# Fitting a minibinder to a Haemophilus surface lipoprotein

The surface our binder covers has two parts: a group of β-strands, and the loops near the target's N-terminus. The target is a Slam-dependent surface lipoprotein from Haemophilus, possibly just one domain of it, and the binder has 92 residues.

Target: MNICCEKFRDSHFGIVSSQDENTADYLFYNGNPTQAMPMSGTASYQGHAVFHDTDGINDTKLLVGQSTFNVDFGNKKLNGTLTANTIKPVNITADIKNNTFTGSATSEDFANKTRVEVQGKFFGENAKELGGIAESHDYDFGAAFDAKKQ

Starting binder: KFKDIKLDEVNKKLIEILKDPEKRKELSENSEKIIREIIDEKFPKLSDTDKNVVTKIIAHIVKMAFKEGKVDEFIKMMTNNWSEIHLAKVKN

Computed backbone of the complex, before any changes:
Amino acid sequence: MNICCEKFRDSHFGIVSSQDENTADYLFYNGNPTQAMPMSGTASYQGHAVFHDTDGINDTKLLVGQSTFNVDFGNKKLNGTLTANTIKPVNITADIKNNTFTGSATSEDFANKTRVEVQGKFFGENAKELGGIAESHDYDFGAAFDAKKQ
Amino acid sequence: KFKDIKLDEVNKKLIEILKDPEKRKELSENSEKIIREIIDEKFPKLSDTDKNVVTKIIAHIVKMAFKEGKVDEFIKMMTNNWSEIHLAKVKN
Repeated sequence: MNICCEKFRDSHFGIVSSQDENTADYLFYNGNPTQAMPMSGTASYQGHAVFHDTDGINDTKLLVGQSTFNVDFGNKKLNGTLTANTIKPVNITADIKNNTFTGSATSEDFANKTRVEVQGKFFGENAKELGGIAESHDYDFGAAFDAKKQ
Repeated sequence: KFKDIKLDEVNKKLIEILKDPEKRKELSENSEKIIREIIDEKFPKLSDTDKNVVTKIIAHIVKMAFKEGKVDEFIKMMTNNWSEIHLAKVKN
């Protein structure tokens, strides 16, 4: 199943299942990367997230939630939160380099040794949108998200 | 873990198709089939699973561009900087 917005946008994200139900799912993001990033100031972003539900081995179920971000273009920092009804908040911190961000995520739901890596990009003119993926190396957690500047 | 799929050669083929009115019509009617053929040609070493995933993503975006009458905008994106799909595989 492909989770993407109803409209043609600068960014897209989601989960794609292979044709074979017994194979893995893929988180994805792509879009029209911002070429000229803002150099100063701050902005807030709001959007959506989708979570890979590992509890549904026999009943694959997508969990859909919300995303919020605060971006400081001057200090090149991004902080955000992914939320949904059945999980504790997932907190994201990342560093911005050009139009790309990389970082990590934390949650009360994560085991102490679980490392959740985050990567993503800004899309559209003036960093109008952002999108990315949070996933763990042990495959216990996966989410894709986007957000629009408010 | 993260995998980037470079779309430069795929984009060249899609732009060529979209500039020809008859081929544009065929793409609008048979997006997944035509895009899969391009993926098979340009990425012969990808697994069948990866090819299906990439095909579905590109076909979805193409269908939305047609649905909203934004094909010319999509051509501009492909010409400039719409050049990568970022993937991460997750366990079932």

The binder's strand 2 pairs with target residues D25 to Y29. Its helix 4 runs across target Y26, V16 and F28, then joins helix 5 around target F8.

All structures and substitution effects here are computed, not measured. Each variant is made from the best design so far, the template, and compared with it. Substitutions are always in the binder.

## 1. M64P

Q: If the M64P variant were built, would it bind the target better than the template?

A: Probably not; it is predicted to fall far short. In helix 4, methionine rests against target E6 and K7. Proline meets F8 instead, and binder E68 also loses K7. Proline cannot donate a helical hydrogen bond, so it probably strains the helix.

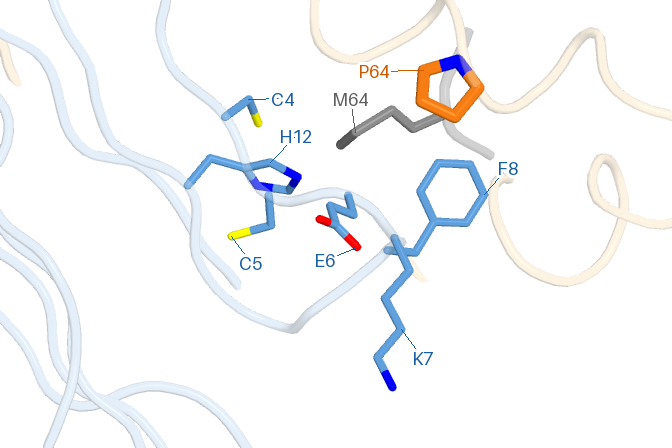
M64P near target E6, K7 and F8, with the old side chain gray, the new one orange and target residues blue. Only one of the repeated predictions is pictured each time, with dashes for its possible hydrogen bonds; the text follows the consensus of the predictions, so the two can differ.

## 2. M64L

Q: What binding outcome should we expect from M64L?

A: Likely an improvement on the template. Leucine keeps the contact with target E6 and trades K7 for F8. A helix-friendly aliphatic side chain plausibly suits that aromatic ring. M64L is carried forward.

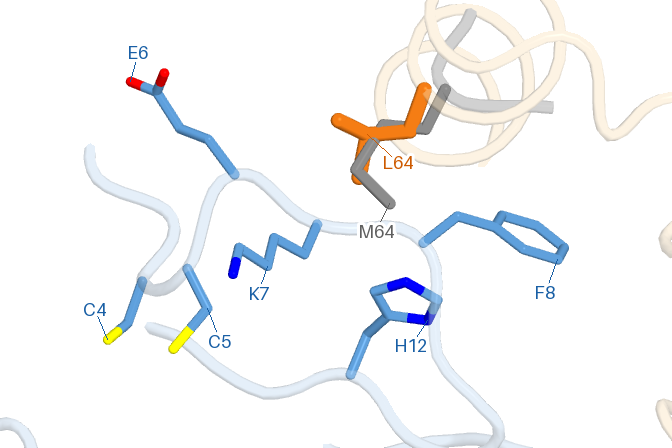
M64L beside target E6, K7 and F8.

## 3. L64F+E68R

Q: Before we order L64F+E68R, does it hurt binding?

A: Yes, predicted binding suffers badly. Phenylalanine keeps target F8 but swaps E6 for C5. Further along helix 4, glutamate lay against target K7 and F8 and hydrogen-bonded to the F8 backbone; arginine only grazes E6. Binder I61 also loses F8. Extra bulk or reversed charge could be responsible.

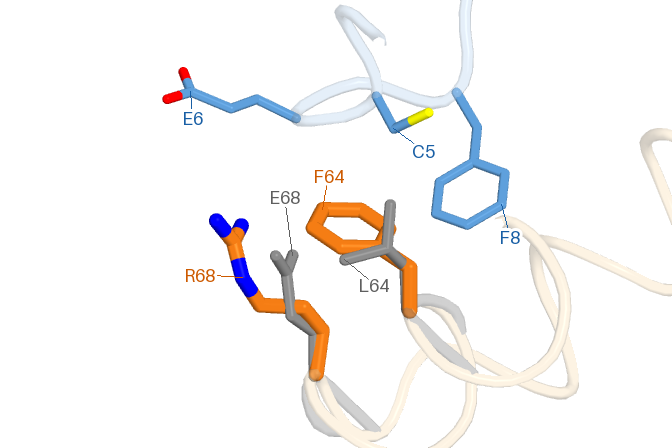
L64F+E68R near target C5, E6 and F8, with the old binder laid onto the new pose.

## 4. F2N+W82Y

Q: Would F2N+W82Y beat the template?

A: Probably not; we expect much weaker binding. In the binder's N-terminal loop, phenylalanine covers target E117, Q119, I133 and E135, whereas asparagine offers just a hydrogen bond to E135. In the loop before strand 2, tryptophan lies on target N30 and G31, while tyrosine merely brushes P33. Both changes give up nonpolar coverage, and either may be costly.

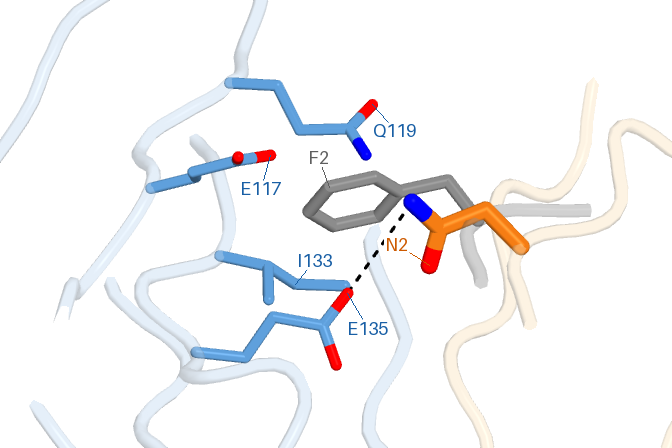
F2N with target E117, Q119, I133 and E135.

## 5. T49Y+K56Q

Q: How should T49Y+K56Q compare with the template?

A: Binding is predicted to be comparable. Both positions lie in helix 4. Tyrosine keeps threonine's contact with target Y26, adds S18, T23 and A24, and hydrogen-bonds to the A24 backbone. Glutamine largely gives up lysine's contacts with target M1 and V16. The changes may cancel, or neither may matter much. The template stays.

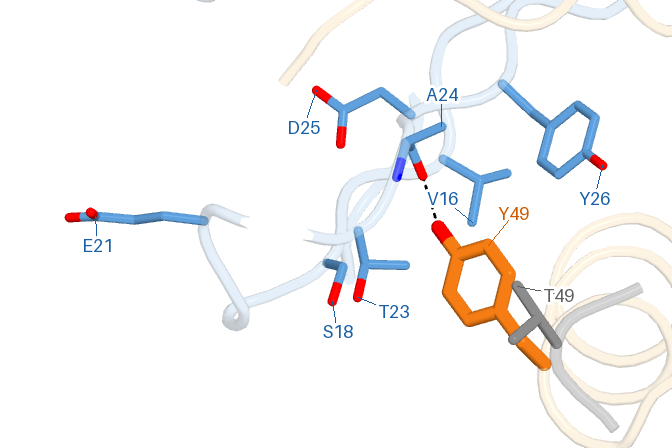
T49Y with target S18, T23, A24 and Y26.

## 6. M77F

Q: Does M77F cost us any binding?

A: Yes, predicted binding drops. Methionine in helix 5 touches target F8 and N32; phenylalanine keeps both and adds D10. The contacts do not explain the loss, though a rigid ring may fit less comfortably than a flexible chain.

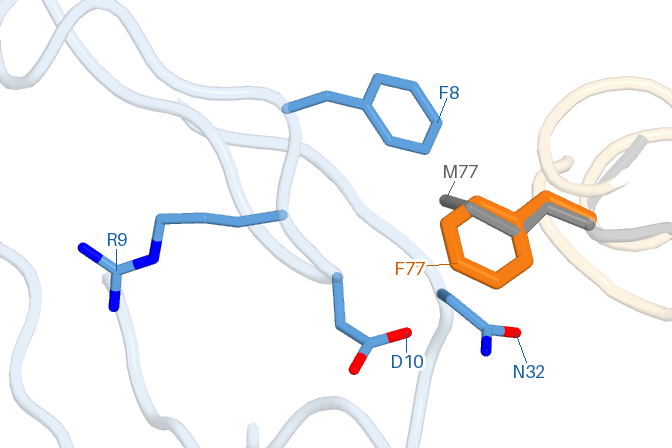
M77F with target F8, D10 and N32.

## 7. N81L

Q: If we built N81L, would it outdo the template?

A: Probably not; the prediction is far worse. This loop asparagine touches target N32 and P33 and hydrogen-bonds to the P33 backbone. Leucine retains only N32. It is similar in size but has no polar group, which suggests that the hydrogen bond matters.

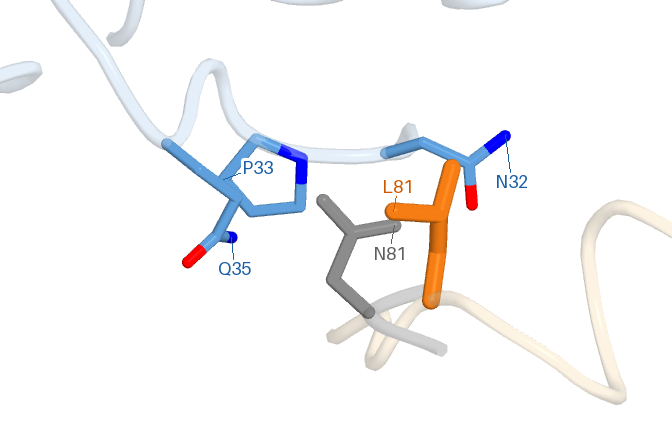
N81L beside target N32, P33 and Q35.

## 8. K70Y+F74L

Q: What do we expect from K70Y+F74L?

A: Likely weaker binding. Both helix 5 positions touch target F8 before and after, but binder I61 loses its contact with that ring. The cluster around F8 may be reshaped for the worse, though we cannot say by which substitution.

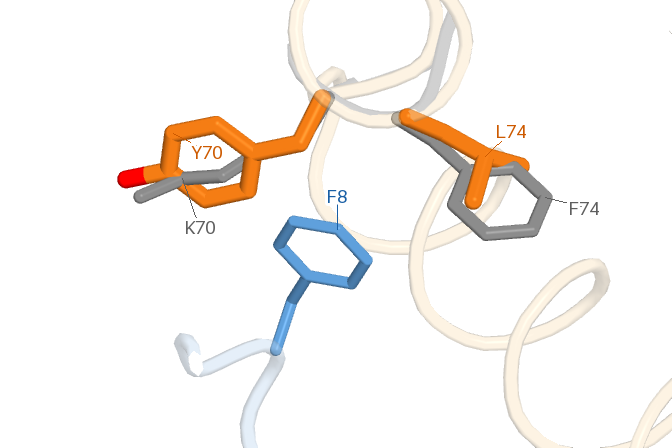
K70Y+F74L around target F8.

## 9. E73R

Q: Before E73R goes on the order sheet, does it harm binding?

A: No, it is predicted to help. The helix 5 glutamate only skims target F8. Arginine forms a salt bridge with target D10, which probably outweighs its closeness to the positive K128 of the target. E73R joins M64L in the template.

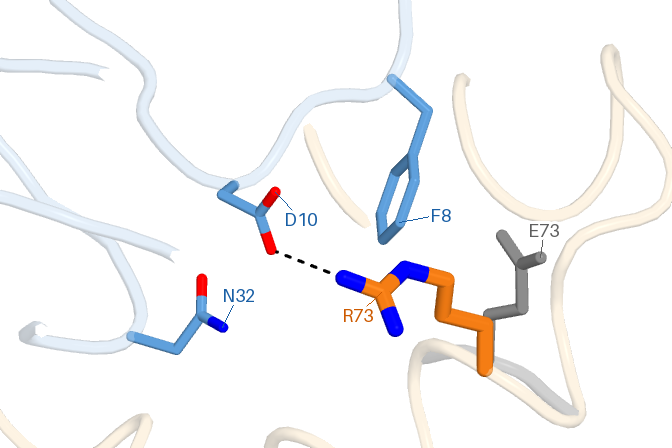
E73R with target F8, D10 and N32.

## 10. F74Y

Q: Would F74Y bind better than the template?

A: Probably not; it is expected to fall short. Like phenylalanine, tyrosine touches target F8. Elsewhere, binder M77 gains target D10 and binder N81 loses N32. These shifts give no clear explanation, but a hydroxyl may be awkward in this nonpolar cluster. Neither replacement tried at position 74 has come with a gain.

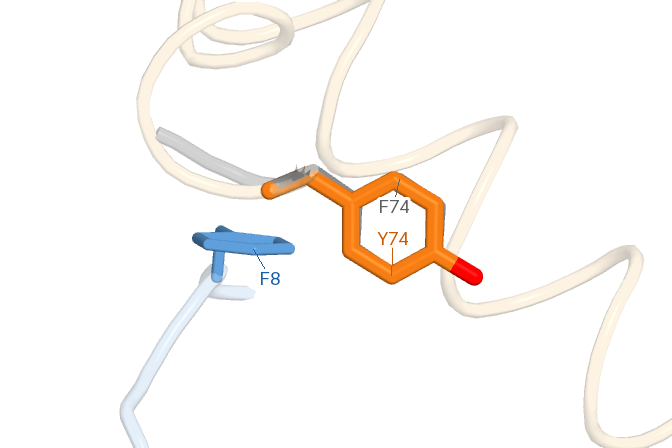
F74Y next to target F8.

## 11. L87F

Q: What is the expected outcome of L87F?

A: Binding is likely impaired. Leucine in strand 2 sits against target F28, and phenylalanine touches Y26 as well. Added contact does not account for a decline; perhaps the ring crowds the space between these aromatics.

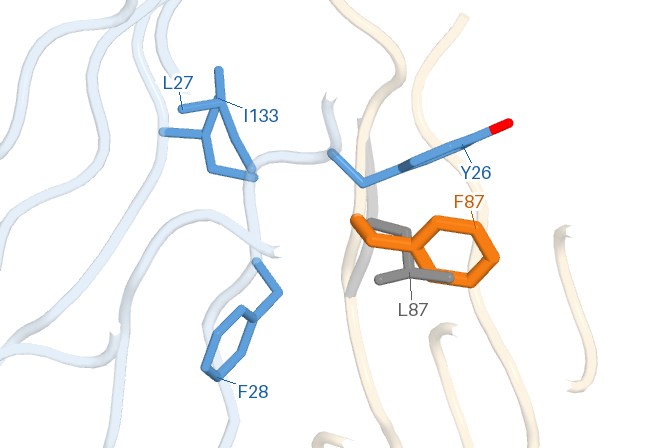
L87F with target Y26 and F28.

## 12. I61E

Q: Would ordering I61E mean giving up binding?

A: Yes, the predicted loss is large. Isoleucine in helix 4 nestles against target F8 and H12. Glutamate hydrogen-bonds to H12 but leaves F8. Binder L64 and A65 lose F8 too, and L64 loses E6. A charge here probably disrupts the hydrophobic cluster beyond what a hydrogen bond can repay.

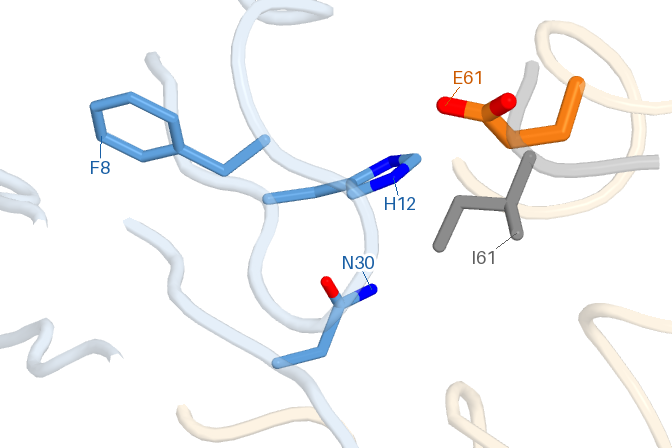
I61E with target F8 and H12.

## 13. F2I+V90M

Q: Assuming F2I+V90M were built, would it beat the template?

A: Most likely, yes, by prediction. Isoleucine keeps target Q119 and I133 while releasing E135. In strand 2, methionine preserves valine's backbone hydrogen bond with target D25 and its contacts with L27 and H52, then adds packing against D25, Y139 and G142. The longer chain may fill this spot better, but neither substitution is tested alone. Both are carried forward.

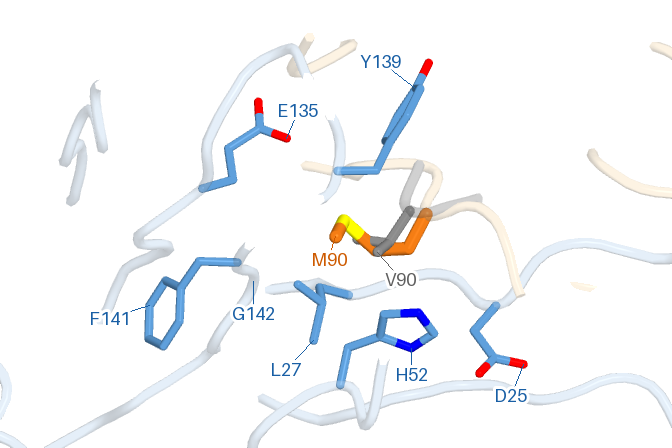
V90M among target D25, L27, H52, Y139 and G142.

## 14. K1S

Q: Where should K1S stand against the template?

A: Predicted binding is about level. In the starting design, this terminal lysine forms a salt bridge with target E135, but in the current template it only brushes E135 and H137. Serine also just skims E135, so there seems little to lose. We keep lysine.

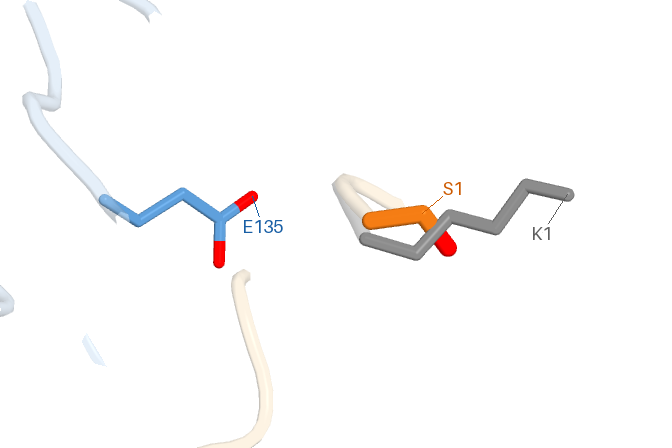
K1S near target E135.

## 15. S83F

Q: Before we order S83F, will binding pay a price?

A: Yes, it is predicted to weaken. At this loop position, serine and phenylalanine alike make only glancing contact with target G31. The contacts leave the result unexplained; the loop may simply prefer a small polar residue.

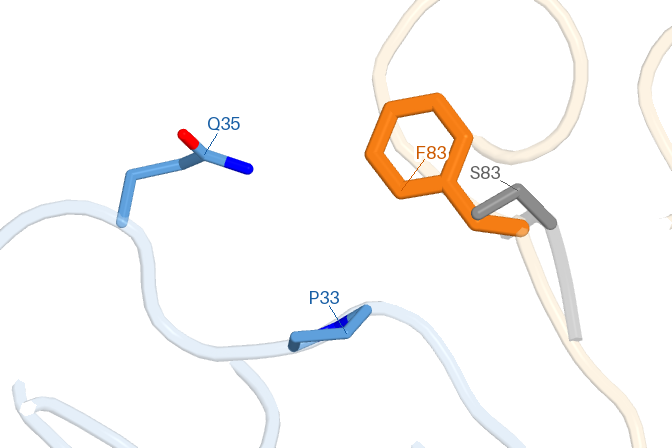
S83F with target P33 and Q35.

## 16. H86Y+K91P

Q: Would H86Y+K91P outperform the template?

A: Probably not; they are predicted to be even. In strand 2, tyrosine keeps histidine's backbone hydrogen bond and packing with target Y29, and adds K121. In the following loop, proline touches target Y139 as lysine does. Preserving these contacts may be why little changes. Neither substitution is kept.

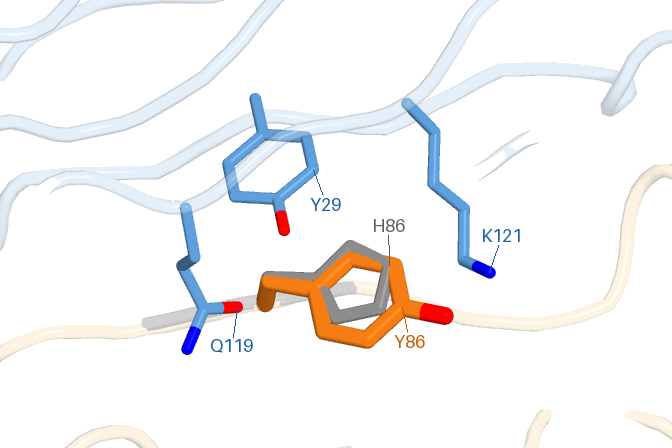
H86Y with target Y29, Q119 and K121.

## 17. T49V

Q: What should we expect of T49V?

A: Likely comparable binding. Valine has threonine's shape without its hydroxyl, and both rest on target Y26. With the earlier tyrosine variant, this suggests a tolerant position. Threonine stays.

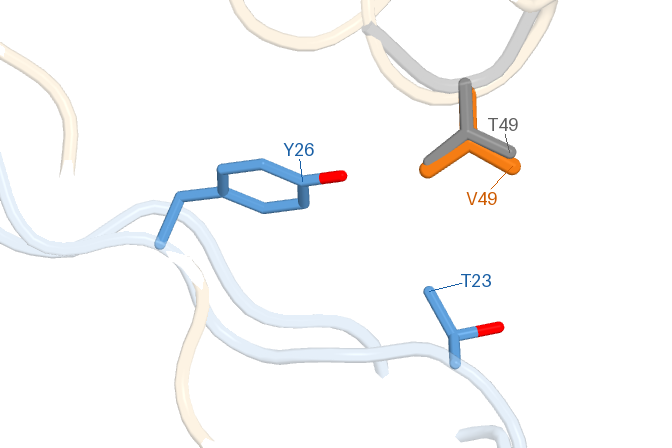
T49V beside target T23 and Y26.

## What this target wants

The best design is variant 13, carrying F2I+M64L+E73R+V90M. It is predicted to bind far better than the starting design, and its interface is modelled with confidence.

Final binder: KIKDIKLDEVNKKLIEILKDPEKRKELSENSEKIIREIIDEKFPKLSDTDKNVVTKIIAHIVKLAFKEGKVDRFIKMMTNNWSEIHLAKMKN

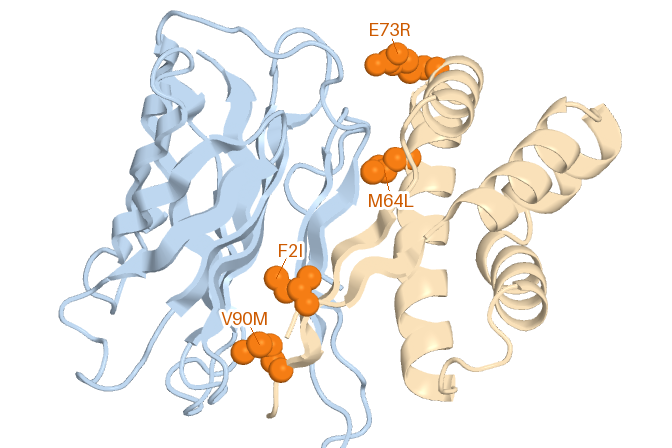
The final complex, with the target pale blue, the binder pale orange and side chains that differ from the start as orange spheres.

The predictions favor a close, largely nonpolar fit around target F8, with binder I61, L64, F74 and M77. Beside that cluster, they favor polar partners: binder R73 for target D10 and binder N81 for the P33 backbone. Binder E68, which hydrogen-bonds to the F8 backbone, and W82, over target N30 and G31, seem worth keeping, although each is changed only in a pair.

Along the target's strands, the best design pairs its backbone with D25, L27 and Y29, and sets binder L87 against Y26 and F28. The predictions also favor the combination of binder M90, reaching target H52 and Y139, and a nonpolar residue at binder position 2, over target I133. Binder positions 1, 49, 56, 86 and 91 appear more forgiving.

They disfavor proline at binder position 64, a negative charge at 61, leucine at 81, tyrosine at 74, and phenylalanine at 77, 83 or 87. On this surface, touching more of the target does not by itself improve predicted binding.